# Mutations in a Two-Helix Minibinder Against a DUF2383 Domain

## The chemical problem of the site

The target was a DUF2383 domain-containing protein from the Terrabacteria group. The surface addressed here was largely helical and unusually rich in methionine, with a tryptophan and a phenylalanine among the methionines and charged residues, both basic and acidic, around them. Such a surface poses two demands at once. Its greasy side chains must be covered by nonpolar groups of suitable size, and its charges must be either matched or left in water. Methionine is flexible, so the shape to be filled is not rigid.

Target sequence: MKENINVLDEINKGACMGIDAISYIIDKVKDKKFKKLLERQSSEYKKISEDINEIYSKYNSDDEPHETNKMEKTMTWFGIEMRTMTDDSDAKISELLFKGTNMGILEGRRILNDKKMDKEVEEIVDTYVKVQEKNIEDLKKYL

The binder was a minibinder of 64 residues that met this surface with two helices.

Starting binder sequence: SLRKRLKEVIKKLFSLYDQLWIVPDSGDDSSTFEDLFKEFQALMQEARELLKKLKEEEKEEEEQ

In silico complex, binder last:
């Protein structure tokens, strides 16, 4: 029971981090097709969070799934600004998102390998990993 | 030179950014995090000013 809550919180925070990062970087994107791709990726992360919210109360009726807090959002924003100060090309933007997406894949696969969870929770984690794997292939096109 | 100083500031920013992620996990008081974050923000401001000056120098060279 508590393991399911921890998994849902970790994945929801991962999805929120993806949404945050895209929101901070998308106005820097120059190629219109790349911009549309990132909008779609943000929507995919939002769908993951929506799916988590639909089942979350089953596991923790007193709370909401964890999201990125104010400090985490601030750090992500400054991290992006620091890394794009001298190079804000679409290739650099894709590289930054590629690195974050790959870390999300590793985290999701760690969860699948190491934690025991209900089938419906596992399906969300599996979807999160598969979405991230697709997203990394799409990001390769802009490297 | 402006470029040399900018490289130094960016290197400090990366080092300090890594430290900011560690401090909350260490259980240290929030004043340590706050002090490091103020230093990070000051360096970010310096980097922005250096980039602005470099951009101005490039414009002057193009006009000549």
């Amino acid at each position: 029971m508590k393991e399911n809550i921890n998994v849902l919180d970790e994945i929801n925070k991962g999805a929120c981090m993806g949404i945050d990062a895209i929101s901070y970087i998308i106005d820097k994107v120059k190629d219109k097709k790349f911009k549309k791709l990132l909008e779609r990726q943000s929507s995919e992360y939002k769908k993951i969070s929506e799916d988590i919210n639909e089942i979350y109360s089953k596991y923790n009726s007193d709370d909401e799934p964890h999201e990125t807090n104010k400090m985490e959002k601030t750090m992500t924003w400054f991290g992006i600004e620091m890394r794009t100060m001298t190079d804000d090309s679409d290739a650099k933007i894709s590289e930054l998102l590629f690195k974050g997406t790959n870390m999300g894949i590793l985290e999701g696969r760690r969860i699948l390998n190491d934690k025991k969870m209900d089938k419906e929770v596992e399906e969300i984690v599996d979807t999160y990993v598969k979405v991230q794997e697709k997203n990394i292939e799409d990001l390769k096109k802009y490297l | 030179s402006l470029r040399k100083r900018l490289k130094e500031v960016i290197k400090k920013l990366f080092s300090l950014y890594d430290q900011l992620w560690i401090v909350p996990d260490s259980g240290d008081d929030s004043s340590t995090f706050e002090d490091l974050f103020k230093e990070f923000q000051a360096l970010m401001q310096e980097a922005r000013e250096l980039l602005k000056k470099l951009k101005e120098e490039e414009k002057e060279e193009e006009e000549q």

In the starting model, helix 1 of the binder lay mainly along target Met75 and Met82, with Tyr17 also hydrogen-bonded through its side chain to the backbone of Met75. Helix 2 supplied Phe33, Phe37, Phe40 and Met44, which covered target Met71, Thr74, Phe78 and Met82, while Ala47 and Leu51 reached Met85. Every structure and every binding effect described below was computed; none was measured in a laboratory. Each variant was built on the running best and compared with it.

## Valine 23 to isoleucine, proline 24 to alanine, phenylalanine 37 to histidine, phenylalanine 40 to alanine

Four mutations were introduced together, two on helix 1 and two on helix 2. Their combined effect on binding to the target was predicted to be favorable, and the variant became the running best. The modelled binder shifted on the surface. Ile23 grazed target Met71, where Val23 had made no steady contact, and Ala24 lay more firmly against Met71 than Pro24 had. His37 kept Thr74 but exchanged Phe78 for Trp77, and Ala40 kept Phe78 while losing Met82. Leu13, Leu16 and Tyr17 all gained Phe78, although Tyr17 lost its hydrogen bond to the backbone of Met75. Removing two bulky rings from helix 2 may have opened Phe78 to helix 1, but the four contributions could not be separated.

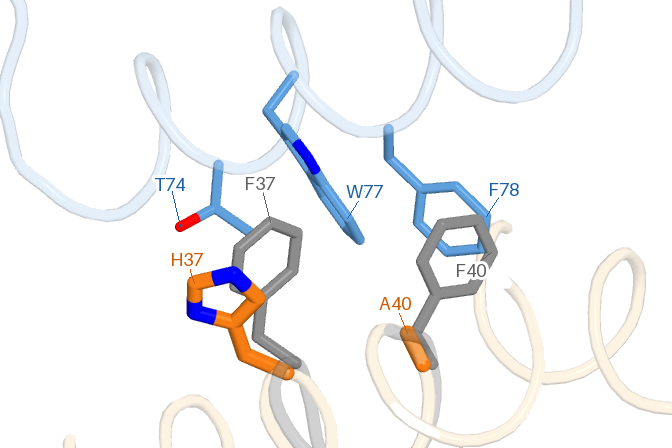
Phenylalanine 37 to histidine and phenylalanine 40 to alanine, with the earlier binder laid onto the new pose; old side chains are gray, new ones orange, and target Thr74, Trp77 and Phe78 blue. Only one of the repeated predictions is pictured each time, with dashes for its possible hydrogen bonds; only those that persist from model to model count as bonds in the text.

## Alanine 40 to asparagine

Alanine 40, in the middle of helix 2, was replaced by asparagine. In this variant, the interaction with the target was predicted to be greatly weakened, and alanine was retained. Asn40 still touched target Phe78, as Ala40 had. Around it, however, Leu16 lost Phe78 and Gln41 lost Trp77, while Tyr17 gained Met82 and both Met44 and Ala47 gained Met85. A plausible reason is that a polar amide was poorly suited to a position facing an aromatic ring.

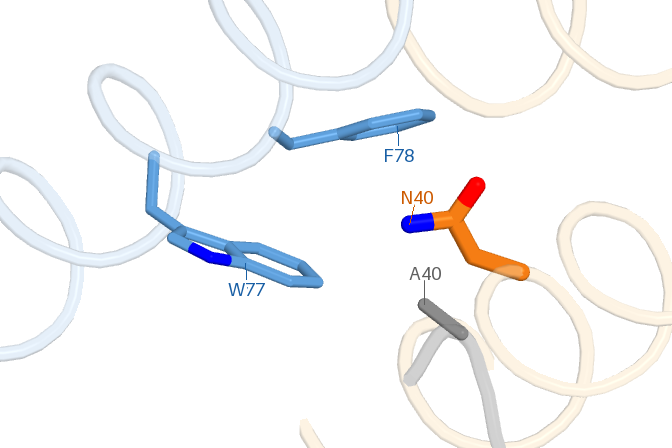
Alanine 40 to asparagine, shown with target Trp77 and Phe78.

## Leucine 20 to histidine

On helix 1, leucine 20 was changed to histidine. Set against the running best, the comparison gave a large predicted advantage to the running best, which was kept. Leu20 had rested on target Met75 and Phe78. The model of the variant did not settle into a trustworthy placement, so its contacts could not be compared. The likely difficulty was the exchange of a nonpolar side chain for a more polar one between two hydrophobic target residues.

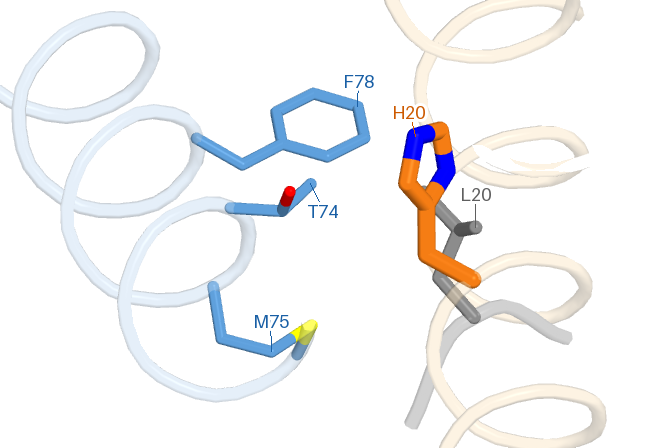
Leucine 20 to histidine, shown with target Thr74, Met75 and Phe78.

## Leucine 16 to valine

Leucine 16, also on helix 1, was shortened to valine. Placed in the running best, this mutation was predicted to shift binding to the target strongly in the unfavorable direction, and it was not carried forward. Val16 kept the contact with target Phe78. Elsewhere, Phe33 exchanged Met75 for Lys70, and Ala47 gained Met85. Valine is smaller than leucine and may have covered Phe78 less completely, a difference that a simple account of which residues touch would not reveal.

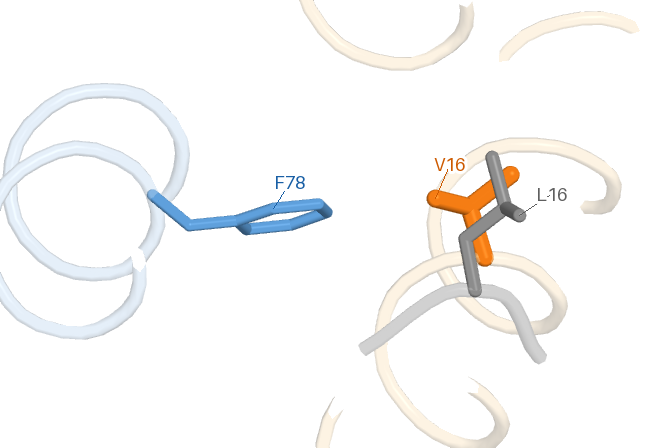
Leucine 16 to valine, shown with target Phe78.

## Glutamine 41 to methionine

Glutamine 41 of helix 2 was replaced by methionine, a nonpolar side chain of similar length. The variant was dropped, as it was predicted to bind the target far worse. Both Gln41 and Met41 lay against target Trp77, and no other contact changed. The contacts therefore did not explain the result. It served as a caution that adding a hydrophobic side chain beside an aromatic residue need not improve predicted binding.

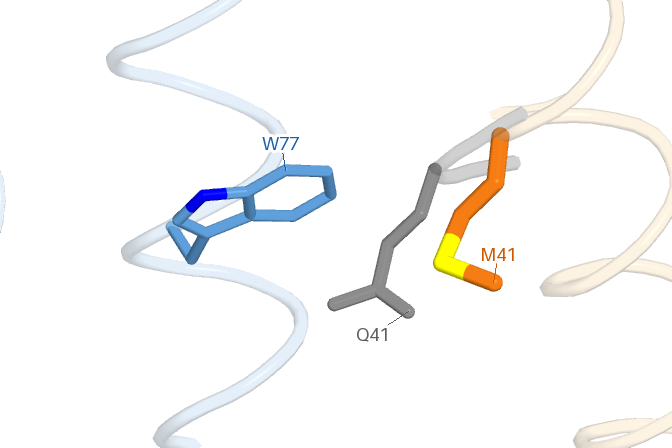
Glutamine 41 to methionine, shown with target Trp77.

## Leucine 13 to alanine, alanine 24 to glycine

Two side chains of helix 1 were trimmed together, leucine 13 to alanine and alanine 24 to glycine. The variant was expected to lose a large amount of affinity for the target, and the running best stood. Ala13 still reached target Phe78 and Met82, but Gly24 only skimmed Met71, which Ala24 had covered. On helix 2, Phe33 lost Met75 and His37 lost Trp77, while Tyr17 gained Met82 and Ala47 gained Met85. Both mutations removed nonpolar bulk, which probably contributed, though the pair did not show which loss mattered more.

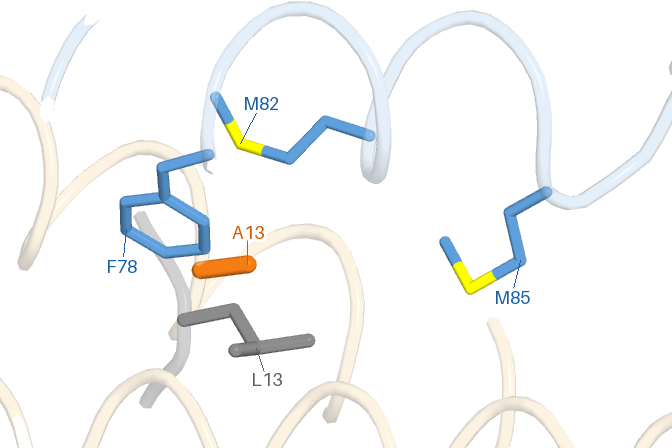
Leucine 13 to alanine, shown with target Phe78, Met82 and Met85.

## Alanine 40 to proline

Position 40 was next changed from alanine to proline. Against the target, the mutation was predicted to be highly unfavorable, and alanine remained. Pro40 touched Trp77 as well as Phe78, and Leu20 and Leu36 both gained Met71, while Ala47 gained Met85. In exchange, Phe33 lost Met71 and Met75, and the salt bridge between binder Glu34 and target Lys70 disappeared. Proline fits poorly within a helix, so a disturbance of helix 2 was the likeliest cause.

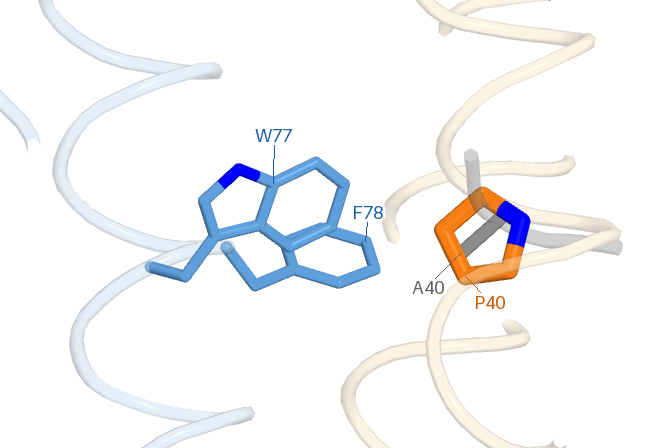
Alanine 40 to proline, shown with target Trp77 and Phe78.

## Tyrosine 17 to aspartate, alanine 24 to methionine, phenylalanine 33 to methionine, glutamine 41 to tryptophan

This variant combined tyrosine 17 to aspartate and alanine 24 to methionine on helix 1 with phenylalanine 33 to methionine and glutamine 41 to tryptophan on helix 2. Its interaction with the target was predicted to be greatly weakened, and none of the four was kept. Asp17 formed a salt bridge with target Arg83 and touched Met82, but gave up Met75 and Phe78. Met24 added Glu72 and Met75 to Met71, and Trp41 added Phe78 to Trp77. Met33, by contrast, lost Thr74 and Met75 and only grazed Met71. Leu16 and Leu20 also lost Phe78, and Glu34 lost its salt bridge with Lys70. The new charge pair may not have repaid the loss of two aromatic side chains, but the mutations were not tested apart.

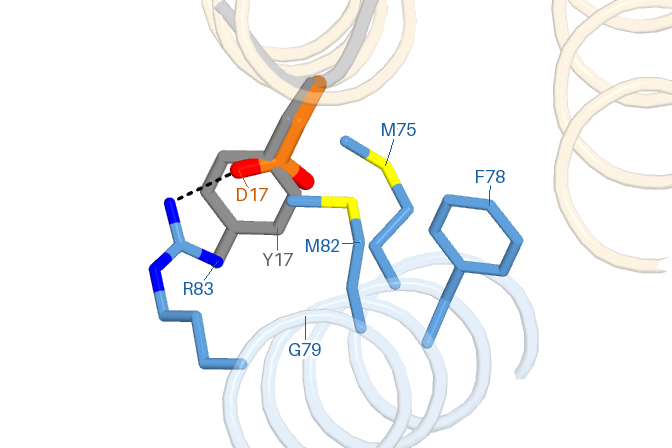
Tyrosine 17 to aspartate, with the earlier binder laid onto the new pose, shown with target Met75, Phe78, Gly79, Met82 and Arg83.

## Alanine 40 to valine

Alanine 40 was then enlarged to valine, a nonpolar change. In the comparison with the running best, the predicted advantage lay with the running best, by a clear margin though not an extreme one. Val40 touched Trp77 in addition to Phe78, while Leu16 on helix 1 lost its own contact with Phe78. The extra bulk may have crowded Leu16 away from the ring.

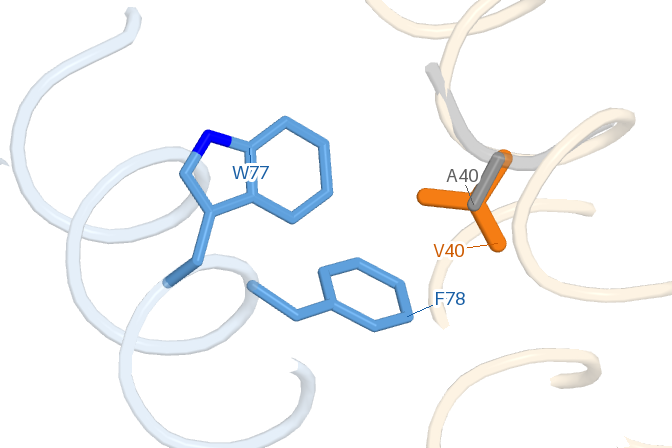
Alanine 40 to valine, shown with target Trp77 and Phe78.

## Tryptophan 21 to leucine

Tryptophan 21 of helix 1 was replaced by the smaller leucine. Placed in the running best, the mutation was predicted to shift binding to the target favorably, and it was carried forward. Both side chains rested on target Met75, and no other contact changed. The contact pattern thus gave no direct explanation; at most, it suggested that a large aromatic side chain was not needed there.

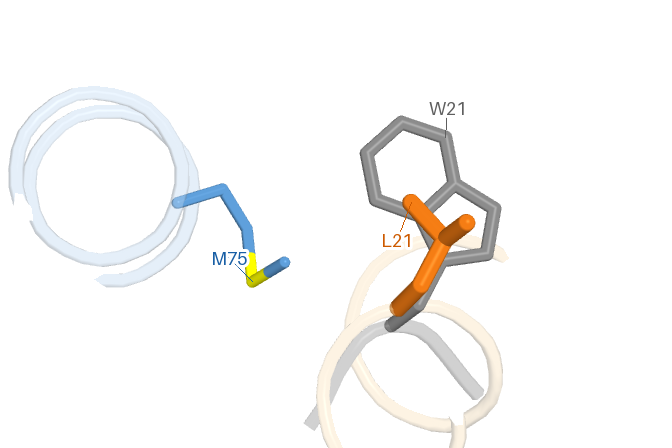
Tryptophan 21 to leucine, shown with target Met75.

## Phenylalanine 14 to tryptophan, methionine 44 to valine

One residue on each helix was changed, phenylalanine 14 to tryptophan and methionine 44 to valine. The variant was kept, since it was predicted to bind the target better. Trp14 lay on target Met82 just as Phe14 had. Val44 retained Glu81 but exchanged Phe78 and Met82 for Trp77 and Met85, and Ala47 and Arg48 also gained Met85. The smaller Val44 may have let helix 2 sit closer to Met85, but credit could not be divided between the two mutations.

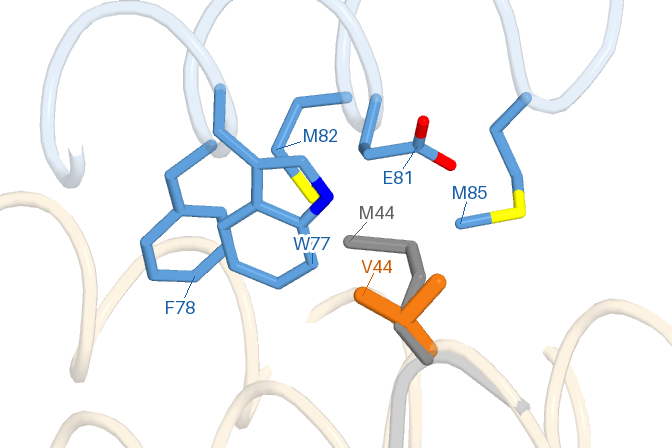
Methionine 44 to valine, shown with target Trp77, Phe78, Glu81, Met82 and Met85.

## Glutamine 41 to isoleucine, arginine 48 to proline

Two mutations on helix 2 were combined, glutamine 41 to isoleucine and arginine 48 to proline. The variant was expected to lose much of its affinity for the target, and the running best was unchanged. Gln41 had touched Trp77. Arg48 had formed a salt bridge with target Glu81 and rested on Met85, despite lying near the like charge of target Lys28. The variant gave no reliable placement to compare. Proline could not replace the positive charge facing Glu81, which was one probable cost, though the two mutations remained entangled.

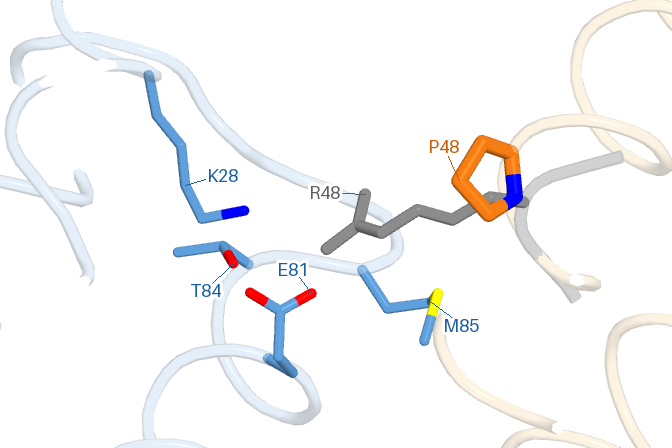
Arginine 48 to proline, with the variant laid onto the earlier design's pose, shown with target Lys28, Glu81, Thr84 and Met85.

## Tryptophan 14 to aspartate, isoleucine 23 to tyrosine, valine 44 to glycine, leucine 51 to methionine

Four positions were altered at once: tryptophan 14 to aspartate and isoleucine 23 to tyrosine on helix 1, and valine 44 to glycine and leucine 51 to methionine on helix 2. Against the target, the combination was predicted to be strongly unfavorable, and it was set aside. Before the change, Trp14 had covered Met82, Ile23 had grazed Met71, Val44 had touched Trp77, Glu81 and Met85, and Leu51 had rested on Met85. No dependable pose emerged afterwards. The loss of nonpolar surface at positions 14 and 44 was a reasonable suspect, but no single mutation could be blamed.

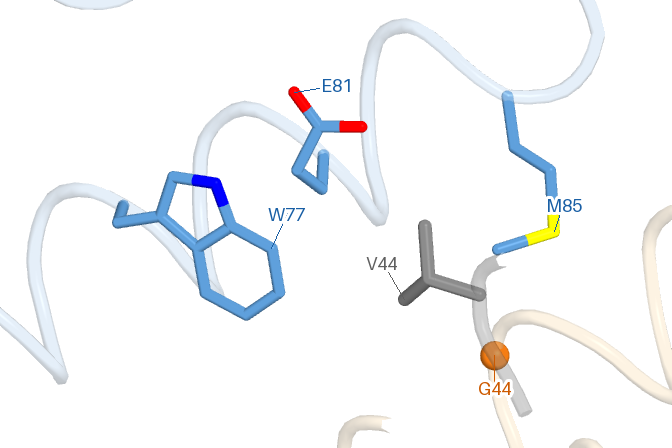
Valine 44 to glycine, shown with target Trp77, Glu81 and Met85.

## Leucine 16 to serine

Leucine 16 was revisited, this time as serine. In this variant, the interaction with the target was predicted to be greatly weakened, and leucine stayed. Leu16 had covered target Phe78, whereas the serine variant could not be placed with confidence. Serine is both small and polar, and so was probably a poor partner for the phenylalanine ring.

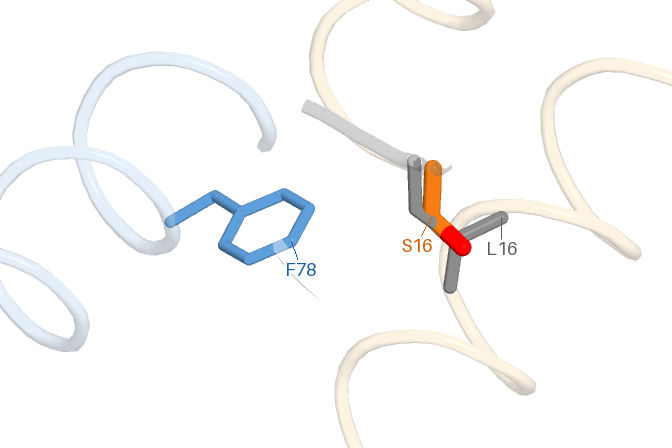
Leucine 16 to serine, with the variant laid onto the earlier design's pose, shown with target Phe78.

## Leucine 20 to methionine

Leucine 20 was also revisited and changed to methionine. Compared with the running best, the variant held the predicted advantage in binding, and it became the new running best. Met20 touched the same target residues as Leu20, Met75 and Phe78, so the contacts alone did not account for the gain. Methionine's longer, more flexible side chain may have fitted better between them.

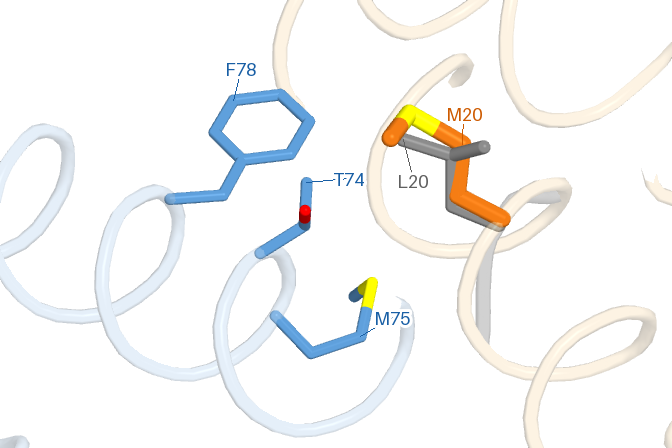
Leucine 20 to methionine, shown with target Thr74, Met75 and Phe78.

## Leucine 16 to glutamine, leucine 21 to methionine, alanine 24 to leucine, arginine 48 to isoleucine

The variant changed leucine 16 to glutamine, leucine 21 to methionine and alanine 24 to leucine on helix 1, together with arginine 48 to isoleucine on helix 2. It was dropped, being predicted to bind the target far worse. The residues replaced had covered Phe78, Met75 and Met71 respectively, while Arg48 had paired with Glu81 and rested on Met85. The new model offered no trustworthy contacts. Polarity introduced opposite Phe78 and the loss of the charge opposite Glu81 were both plausible causes, but the combination did not isolate either.

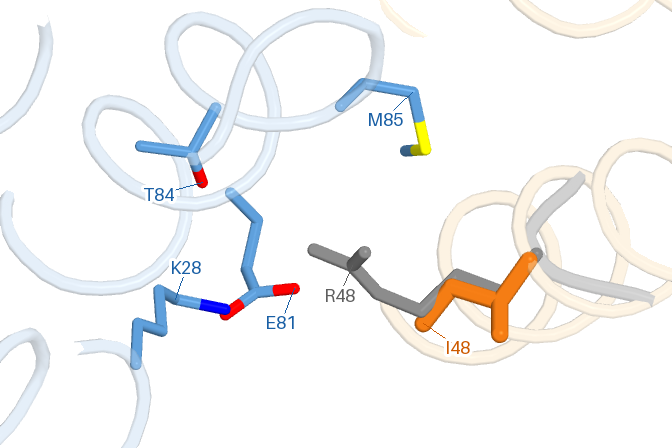
Arginine 48 to isoleucine, with the variant laid onto the earlier design's pose, shown with target Lys28, Glu81, Thr84 and Met85.

## The final design

The overall best was the variant completed by leucine 20 to methionine. It also carried Trp14, Leu21, Ile23, Ala24, His37, Ala40 and Val44, and was predicted to bind far better than the starting design.

Final binder sequence: SLRKRLKEVIKKLWSLYDQMLIIADSGDDSSTFEDLHKEAQALVQEARELLKKLKEEEKEEEEQ

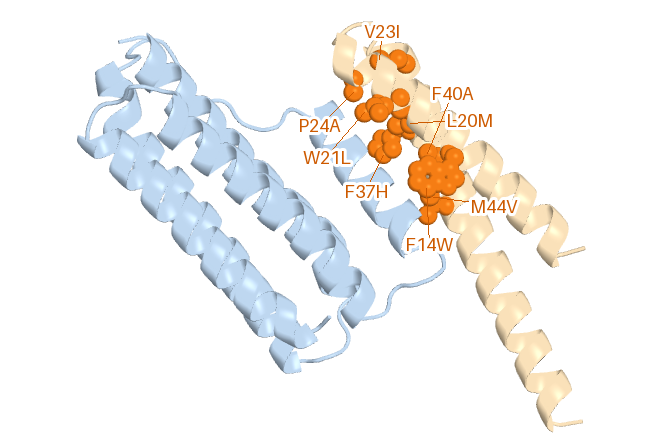
The whole final complex, with the target in pale blue, the binder in pale orange, and the side chains that differ from the starting design as orange spheres.

## What this target wants from a binder

The predictions favored a nonpolar helix 1 shaped around target Met75, Phe78 and Met82. Position 16 was the clearest case: leucine was preferred to valine and serine in single changes, and glutamine fared no better within a group. Position 20 favored methionine over leucine and disfavored histidine. Position 21 favored leucine over tryptophan. Leu13, Trp14 and Tyr17 completed this face, and Ala24 covered Met71, but the evidence for these four came only from combined mutations.

On helix 2, the predictions favored restraint. After alanine entered position 40, asparagine, proline and valine were each predicted to be worse, which argued for a small, nonpolar, helix-compatible residue against Phe78. Position 41 favored glutamine beside Trp77. Methionine alone was far worse there, and isoleucine and tryptophan appeared only in unsuccessful combinations. Phe33 covered Met71, Thr74 and Met75, and Val44, Ala47 and Leu51 helped to cover Met85, yet none of these was tested alone. Arg48 offered a charge match to Glu81, and both variants that removed it were predicted to be far worse, though always with other changes present.

The predictions thus advised against polar groups facing Phe78, proline within helix 2, and the assumption that greater bulk or more contacts must help. Several large effects arose with hardly any change in contacts, so a contact list alone was an incomplete guide to this surface.